Reshaping a nanobody against a cold-shock domain protein

The surface that this nanobody covered was mostly loop: two stretches of the target, a cold-shock domain (CSD) protein, with a small piece of helix alongside. All the structures here were computed, and every effect came from comparing predicted interfaces, with nothing measured.

The target sequence was: MSETVTGTVKWFNETKGFGFIQADSGQDVFAHFSEIQSNGFKVLNEGQRVKFVLGQGKKGPQATTITVI

The starting nanobody was: AVQLQASGGGFVQPGGSLRLSCAASGFTISNSRMGWFRQAPGKEREFVSAILIAVDYTYYADSVKGRFTISRDNSKNTVYLQMNSLRAEDTATYYCARVVYRPDSYTGRRVAETVWGQGTQVTVSS

A model of the two together, with the target as the first chain:
Amino acid sequence: MSETVTGTVKWFNETKGFGFIQADSGQDVFAHFSEIQSNGFKVLNEGQRVKFVLGQGKKGPQATTITVI
Amino acid sequence: AVQLQASGGGFVQPGGSLRLSCAASGFTISNSRMGWFRQAPGKEREFVSAILIAVDYTYYADSVKGRFTISRDNSKNTVYLQMNSLRAEDTATYYCARVVYRPDSYTGRRVAETVWGQGTQVTVSS
Repeated sequence: MSETVTGTVKWFNETKGFGFIQADSGQDVFAHFSEIQSNGFKVLNEGQRVKFVLGQGKKGPQATTITVI
Repeated sequence: AVQLQASGGGFVQPGGSLRLSCAASGFTISNSRMGWFRQAPGKEREFVSAILIAVDYTYYADSVKGRFTISRDNSKNTVYLQMNSLRAEDTATYYCARVVYRPDSYTGRRVAETVWGQGTQVTVSS
């Protein structure tokens, strides 16, 4: 039932592990490293294409279940 | 020069324990993402554990959860892997690794790269 959307990593803070993804709709969505689905280091690169589930955090839209595509 | 020096491997019986150390030089670990990977003969290198040191966040592969603990000592510039309840399946060469971000040569965008240390052998056998 979760709606999966795609977007592009806008920026990612290497030290603190958070950043923003711009959804293909144009919406900016908060991304925390803990939501990255990886069999290795949980990191994102600027310009990277991602798939995620759009959720709602306390401070606005938040990406969950983030997968690099 | 940047180096990752892994040590502490050895031979141990099933159910035993070992602590691996990864001494870093050429950079300060306090803001680093560091981790452990392993590779058994005939298999691909697989993720074991990682720590995002600045926010003290740790995570583990499912196969080692509850048995292995990653930790660090910033004053010694060292990351550790405490391995308990060892099994034959844990036999592998263990590698310490860190993430660095470097500009991509074509785009200039910051790209995460993994830097590997030398491996240390862990053998779990009766």

Numbering ran sequentially along each chain, with no antibody scheme. The binder's CDR1 lay around target E14 and T15, CDR2 reached target F33 in the helix, and CDR3 followed the target loop from F41 to G47. The binder's framework residues F37 and F47 covered target N39 to F41. Each step was made on the best design so far, which I'll call the working design.

Step 1 was V55Y/V99L. Binder V55 had rested against target K16 and F33, and binder V99 against target F41 and V43. If tested, this pair should come out behind the working design. The variant could not be placed reliably, so I can only suggest that one of the larger side chains lacked room.

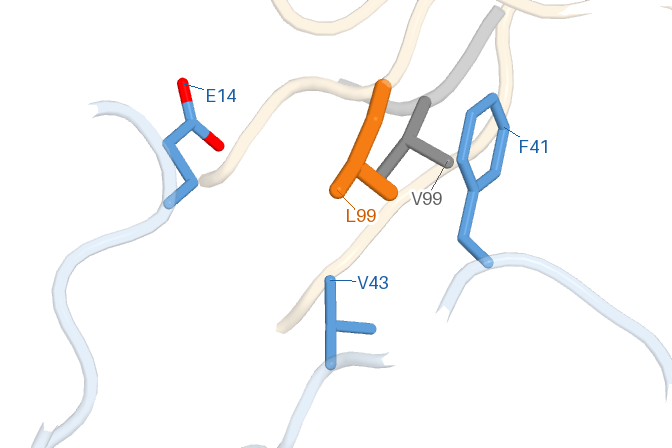
V99L beside target E14, F41 and V43, with the old side chain gray, the new one orange and target residues blue. The close-ups each come from a single predicted structure, whose polar contacts are dashed; some don't hold up in repeat predictions, and the text doesn't count them.

Step 2, G35V/V99Y, changed two binder residues near target F41, which G35 had grazed and V99 had leaned on. The variant's predicted engagement with the target faded sharply. No dependable pose emerged. Both substitutions added bulk beside the same ring, which made crowding a reasonable guess.

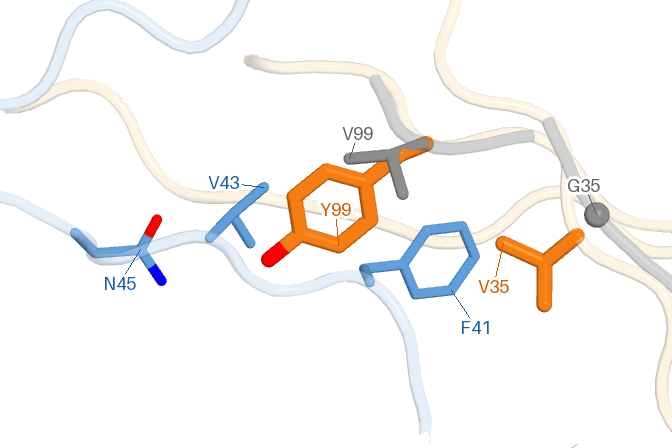
V99Y and G35V with target F41, V43 and N45.

Step 3 was R33T/Y59I/V99I. Binder R33 had hydrogen-bonded to the target backbone at E14 and K42, Y59 had done so at K42, and V99 had touched target F41 and V43. Basically, the trio pushed predicted binding far downward. Its placement was uncertain, and either lost hydrogen bonds or extra bulk at binder position 99 could have contributed.

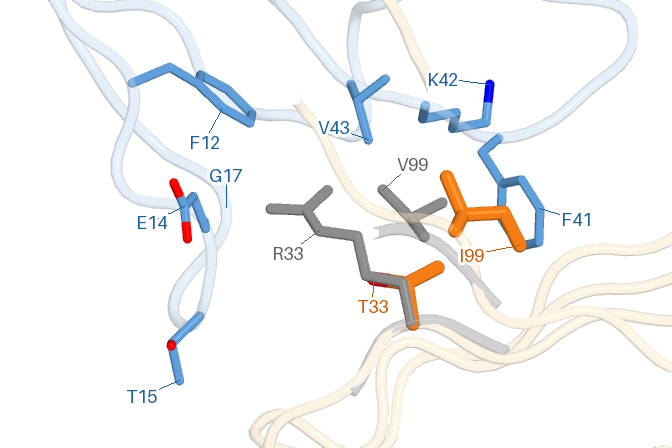
R33T and V99I laid onto the earlier pose, near target E14, F41, K42 and V43.

Step 4 was N31S/T58S/R102G. Of these binder residues, only N31 had a steady contact, with target T15. The model suggested that affinity stayed about where it was, and the working design was kept. Binder S31 only brushed target T15, while binder R110 gained a backbone hydrogen bond to target E46, perhaps an even trade.

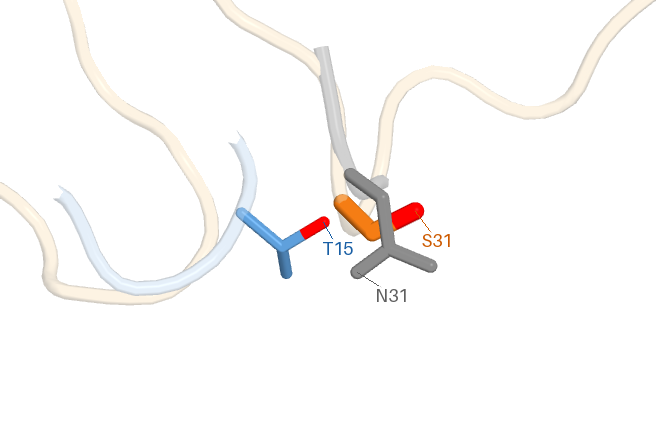
N31S beside target T15.

Step 5 was R102G/V111T. Binder R102 had no regular partner, and V111 had just reached target N45. This binder was predicted to underperform the working design, and it had no trustworthy pose. Since R102G had been tolerated in step 4, suspicion fell on the more polar threonine, though such a light contact explained little.

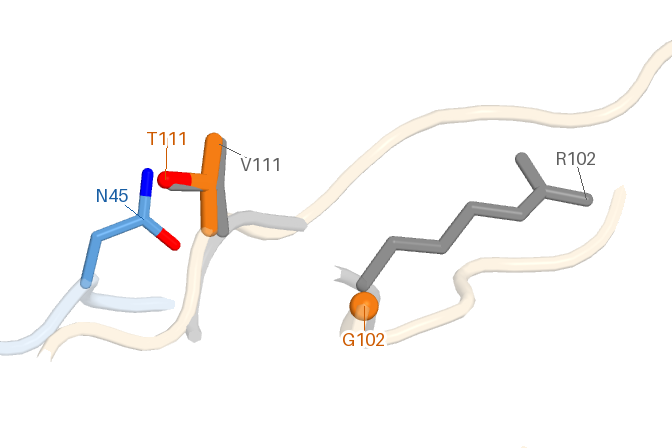
V111T and R102G with target N45.

Step 6, A54R/V55L, changed CDR2, where A54 had skimmed target T15 and V55 had met target K16 and F33. If tested, it should come out roughly level with the working design. Binder R54 settled against target T15 and L55 kept the valine's partners, but binder N31 lost target T15 and binder R109 lost target G47. The changes may have cancelled, and neither substitution was kept.

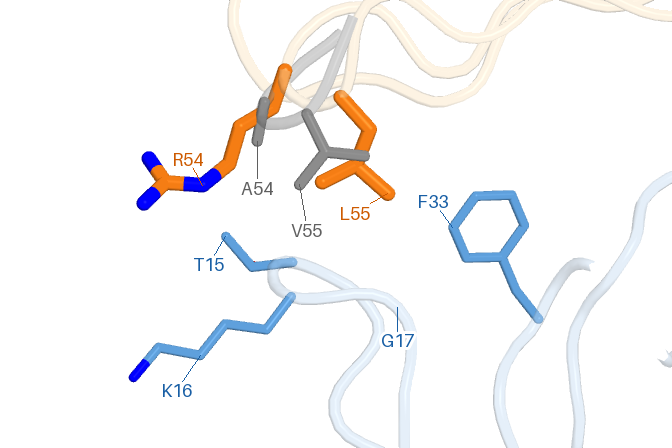
V55L and A54R with target T15, K16, G17 and F33.

Step 7 was G35R/R109N. Binder G35 had sat at the edge of target F41, and R109 had lain along target E46 and G47. Modelled engagement fell steeply, with no convincing arrangement of the complex. An arginine may not have fitted in a glycine's space, although shortening binder residue 109 could also have mattered.

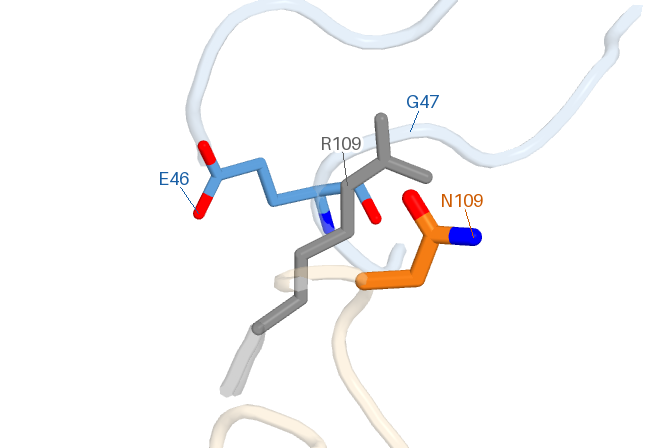
R109N laid onto the earlier pose, beside target E46 and G47.

Step 8 was N31D/R33K/A54L/V99A. Binder N31 and A54 had bordered target T15, R33 had bonded to the target backbone, and V99 had touched target F41 and V43. Basically, this moved predicted binding almost nowhere, and it was not adopted. Binder D31 let go of target T15 as L54 took it up. Binder K33 kept the bond to target E14, and both K33 and A99 touched target F41. A smaller residue at binder position 99 thus seemed acceptable.

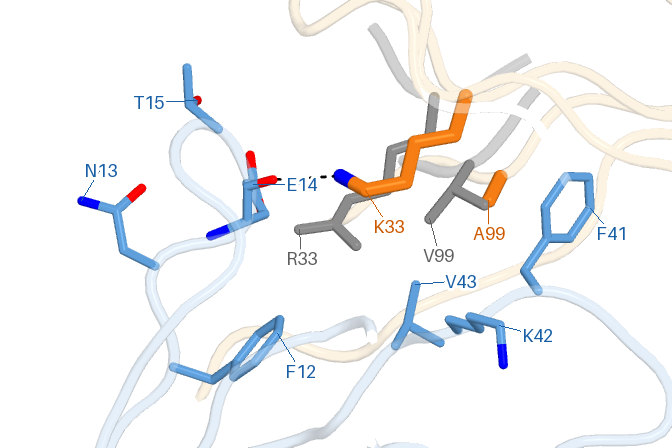
R33K and V99A with target E14, F41, K42 and V43.

Step 9 was R33L/Y59F/V99L/V111K. Binder R33 and Y59 had both bonded to the backbone of target K42, V99 had met target F41 and V43, and V111 had grazed target N45. This binder was expected to fall far short of the working design. Its pose was unresolved, but leucine and phenylalanine cannot make side-chain hydrogen bonds, and binder position 99 had again grown.

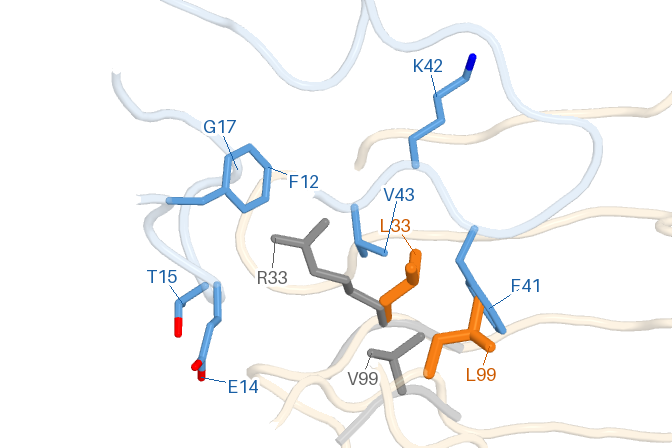
R33L and V99L laid onto the earlier pose, near target E14, F41, K42 and V43.

Step 10, R33N/R110K, replaced two binder arginines that had held target E14, R33 by a hydrogen bond to its backbone and R110 by a salt bridge. If tested, it should finish about even with the working design, which stayed in place. Both links vanished, leaving binder N33 against target F41 and K110 just reaching target N45. New contacts from binder I53 to target T15 and binder A54 to target F33 may have compensated. Apparently neither arginine was indispensable.

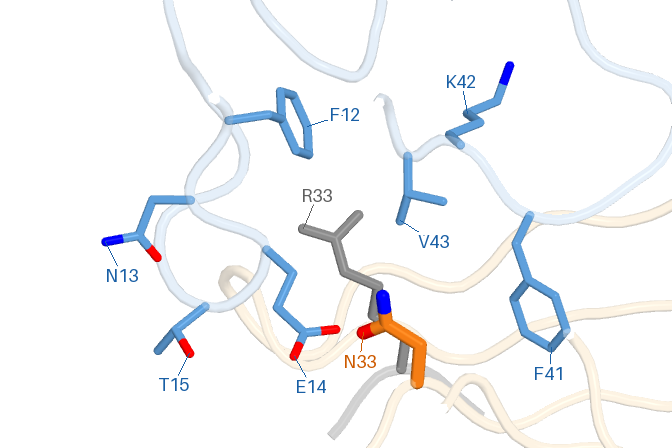
R33N with target E14, T15, F41, K42 and V43.

Step 11 was R33W/G35D/A97F. Binder R33 had spanned target E14 and K42, while G35 had grazed target F41 and A97 had rested on it. Predicted engagement weakened greatly, and no reliable pose was found. Two big rings and a charge were plausibly too much for the space around target F41.

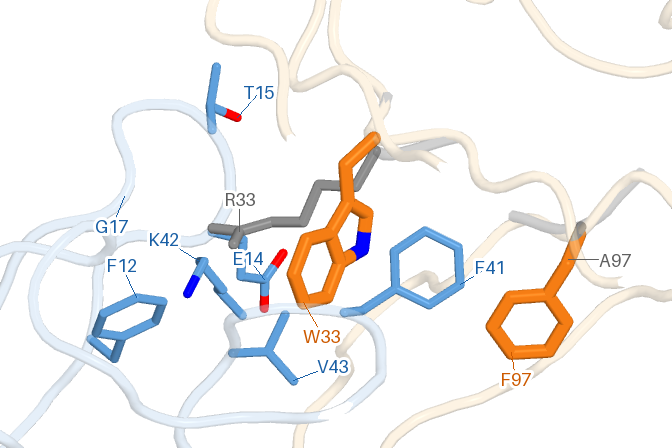
R33W and A97F laid onto the earlier pose, near target E14, F41, K42 and V43.

Step 12 was Y57T/Y59F/Y101G/R110D. The three binder tyrosines had contacted target F33, K42, and E14 with L44, respectively, and R110 had paired with target E14. Basically, the set drove predicted binding far down. Without a settled pose I can't assign blame, but it removed two rings and a bonding hydroxyl, and risked repulsion from the target's glutamate.

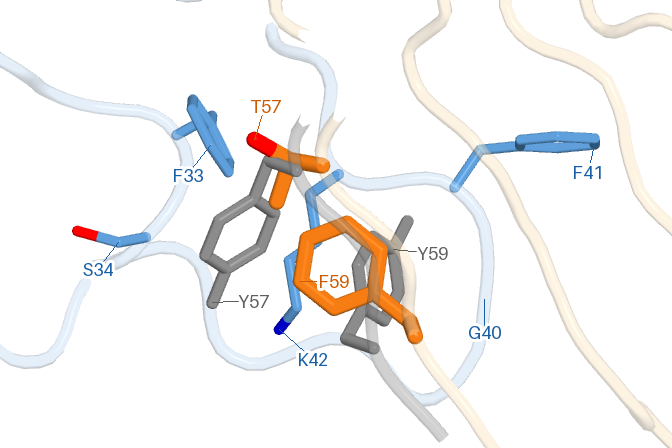
Y59F and Y57T with target F33, G40, F41 and K42.

Step 13 was A54Q/Y57N/A97Y/V111I. Binder Y57 and A97 had pressed on target F33 and F41, while A54 and V111 had lightly touched target T15 and N45. The model suggested much lower affinity and left the pose in doubt. As in step 11, a ring at binder position 97 may have crowded target F41, though asparagine was probably also a poor partner for target F33.

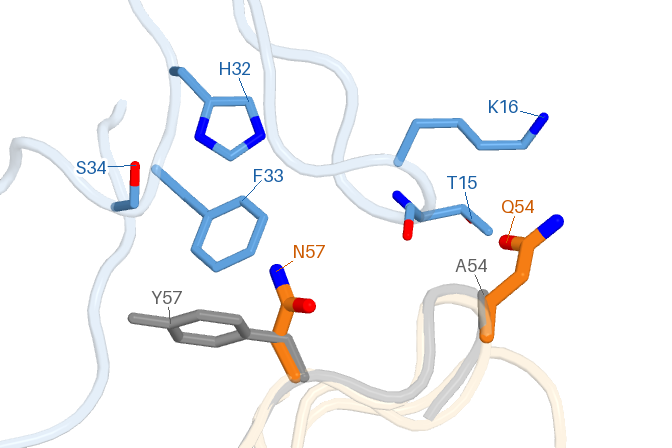
Y57N and A54Q laid onto the earlier pose, near target T15, K16 and F33.

Step 14 was R33Y/V99A. Binder R33 had bonded to the backbone of target E14 and K42, and V99 had lain against target F41 and V43. This binder was predicted to outbind the working design, and took its place. Binder Y33 stretched across target F41, K42 and V43, keeping the bond to K42, while A99 still touched target F41. Binder R110 gained a bond to the backbone of target F12. The alanine may have made room for the ring, but neither substitution was tried alone.

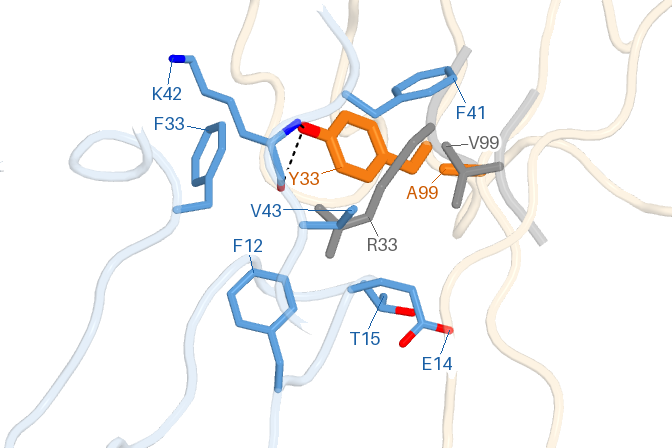
R33Y and V99A with target E14, F41, K42 and V43.

Step 15 was N31T/Y101L/T114I. Binder N31 had touched target T15, and T114 had scarcely reached target F41. Binder Y101 had covered target E14, V43 and L44, bonding to the last one's backbone. If tested, the trio should come out ahead, so it was carried forward. Binder T31 and L101 made hydrogen bonds from their own backbones to target T15 and E14. The leucine nestled among target F12, E14 and V43, and binder I114 closed on target F41. Better nonpolar coverage and closer backbones probably shared the credit.

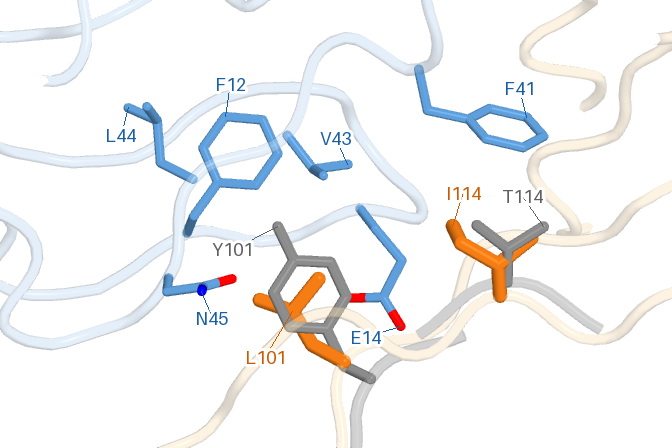
Y101L and T114I with target F12, E14, F41, V43 and L44.

Step 16 was T31D/A54L/T58S/L101Y. Binder T31 and L101 had supplied those backbone bonds, A54 had grazed target T15, and T58 had no steady partner. Predicted engagement dropped a long way. Both bonds disappeared, although binder Y101 recovered its bond to target L44 and binder L54 met target T15. Since A54L and T58S had been tolerated earlier, binder positions 31 and 101 were the likelier causes.

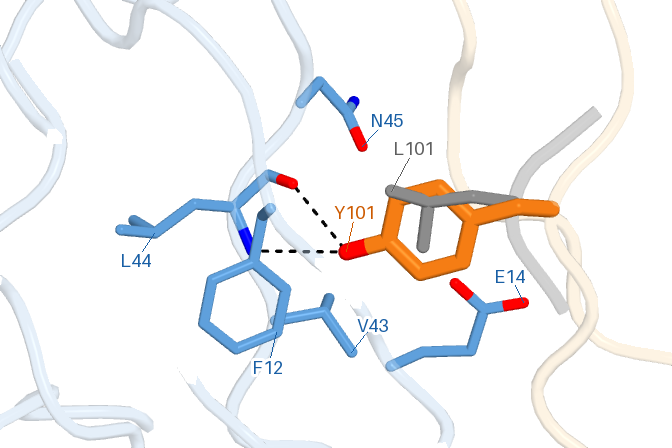
L101Y with target F12, E14, V43 and L44.

Step 17 was T31S/Y33R/A99V/L101Y. Binder T31 and L101 had held target T15 and E14, while Y33 and A99 had flanked target F41. Basically, this sent predicted binding steeply downward. Binder S31 hardly reached target T15, R33 bonded to target E14 instead of K42, V99 regained target V43, and Y101 lost contact with target F12. Restoring three starting residues seemed to undo much of the improved fit.

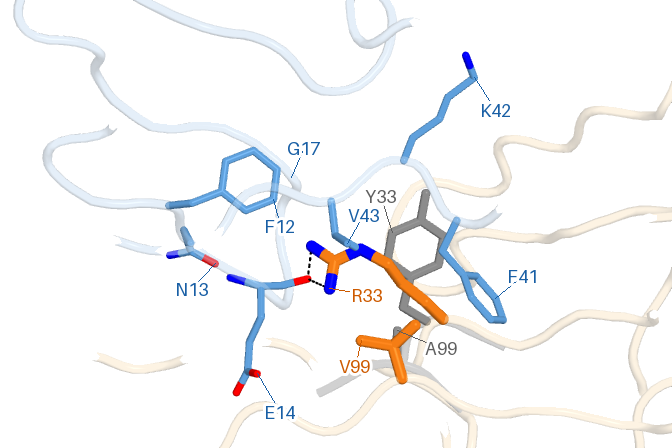
Y33R and A99V with target E14, F41, K42 and V43.

Step 18 was Y33R/L101Y. Binder Y33 had covered target F41 to V43, and L101 had sat among target F12, E14 and V43. The model suggested that affinity ended far lower than before. Binder R33 and Y101 bonded to the backbone of target E14 and L44, but gave up target K42 and F12. Even the unchanged binder T31 lost its bond to target T15, hinting that one or both replaced residues had helped seat CDR1.

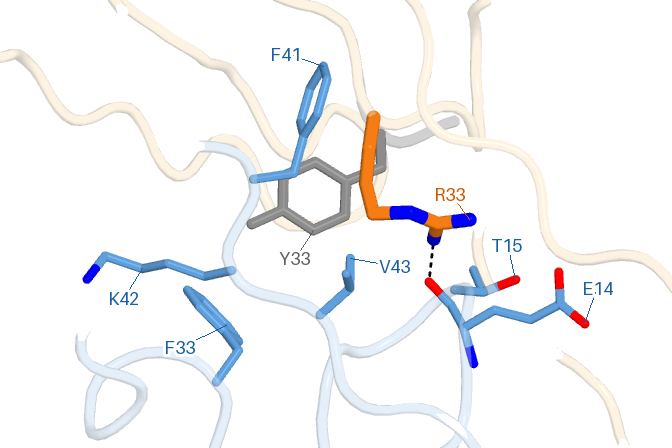
Y33R with target E14, T15, F41, K42 and V43.

Step 19 was A54L/Y57L/T58S/P103R. Binder A54 had brushed target T15, Y57 had leaned on target F33, and the other two had no lasting contacts. This binder was predicted to outbind the working design, and all four substitutions were kept. Binder L54 rested on target T15, L57 and the unchanged Y59 both met target F33, and R103 just reached target E46. Binder R110 again bonded to the backbone of target F12. Leucine at binder position 57 may have let CDR2 fit better around the target's ring, though nothing isolated its effect.

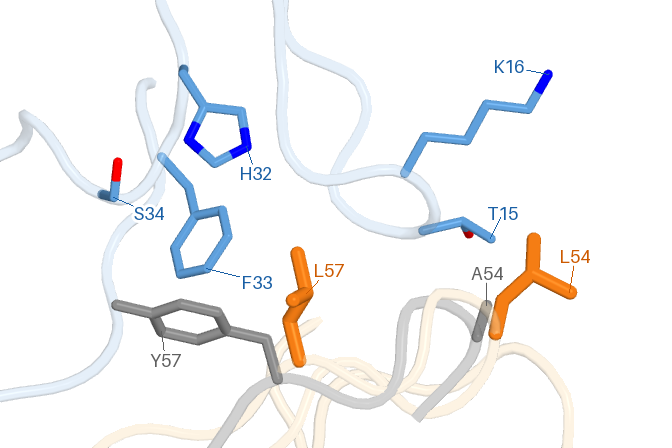
Y57L and A54L with target T15, K16, H32 and F33.

That design was the best overall, with a confidently modelled interface and predicted binding far better than at the start. It carried N31T/R33Y/A54L/Y57L/T58S/V99A/Y101L/P103R/T114I.

Its sequence was: AVQLQASGGGFVQPGGSLRLSCAASGFTISTSYMGWFRQAPGKEREFVSAILILVDLSYYADSVKGRFTISRDNSKNTVYLQMNSLRAEDTATYYCARAVLRRDSYTGRRVAEIVWGQGTQVTVSS

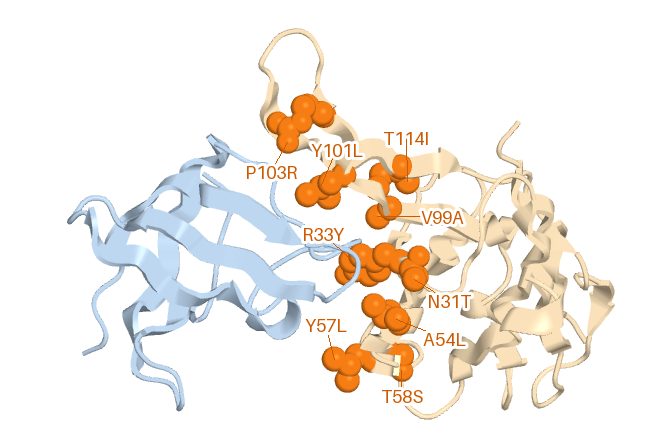
The whole final complex, with the target pale blue, the binder pale orange and side chains that differ from the start as orange spheres.

So what did this target want? The predictions favored a nonpolar cradle for target F41, with aromatic Y33 and F37, aliphatic I114, and small alanines at binder positions 50, 97 and 99. They favored leucine at binder position 101, against target F12, E14 and V43, and leucines at 52 and 57, against target F33. Around that core, they favored hydrogen bonds from binder Y33 and Y59 to the backbone of target K42, and from the binder backbone at T31, L101 and A112 to target T15, E14 and N45. Binder R110 added a salt bridge to target E14, though one variant managed without it.

The predictions argued against replacing binder G35, putting rings at 97, going larger than valine at 99, shrinking 57 to a small polar residue, removing the hydroxyl at 59, or restoring arginine at 33 together with tyrosine at 101. Every step changed several residues at once, so each of these preferences remained an inference from combinations.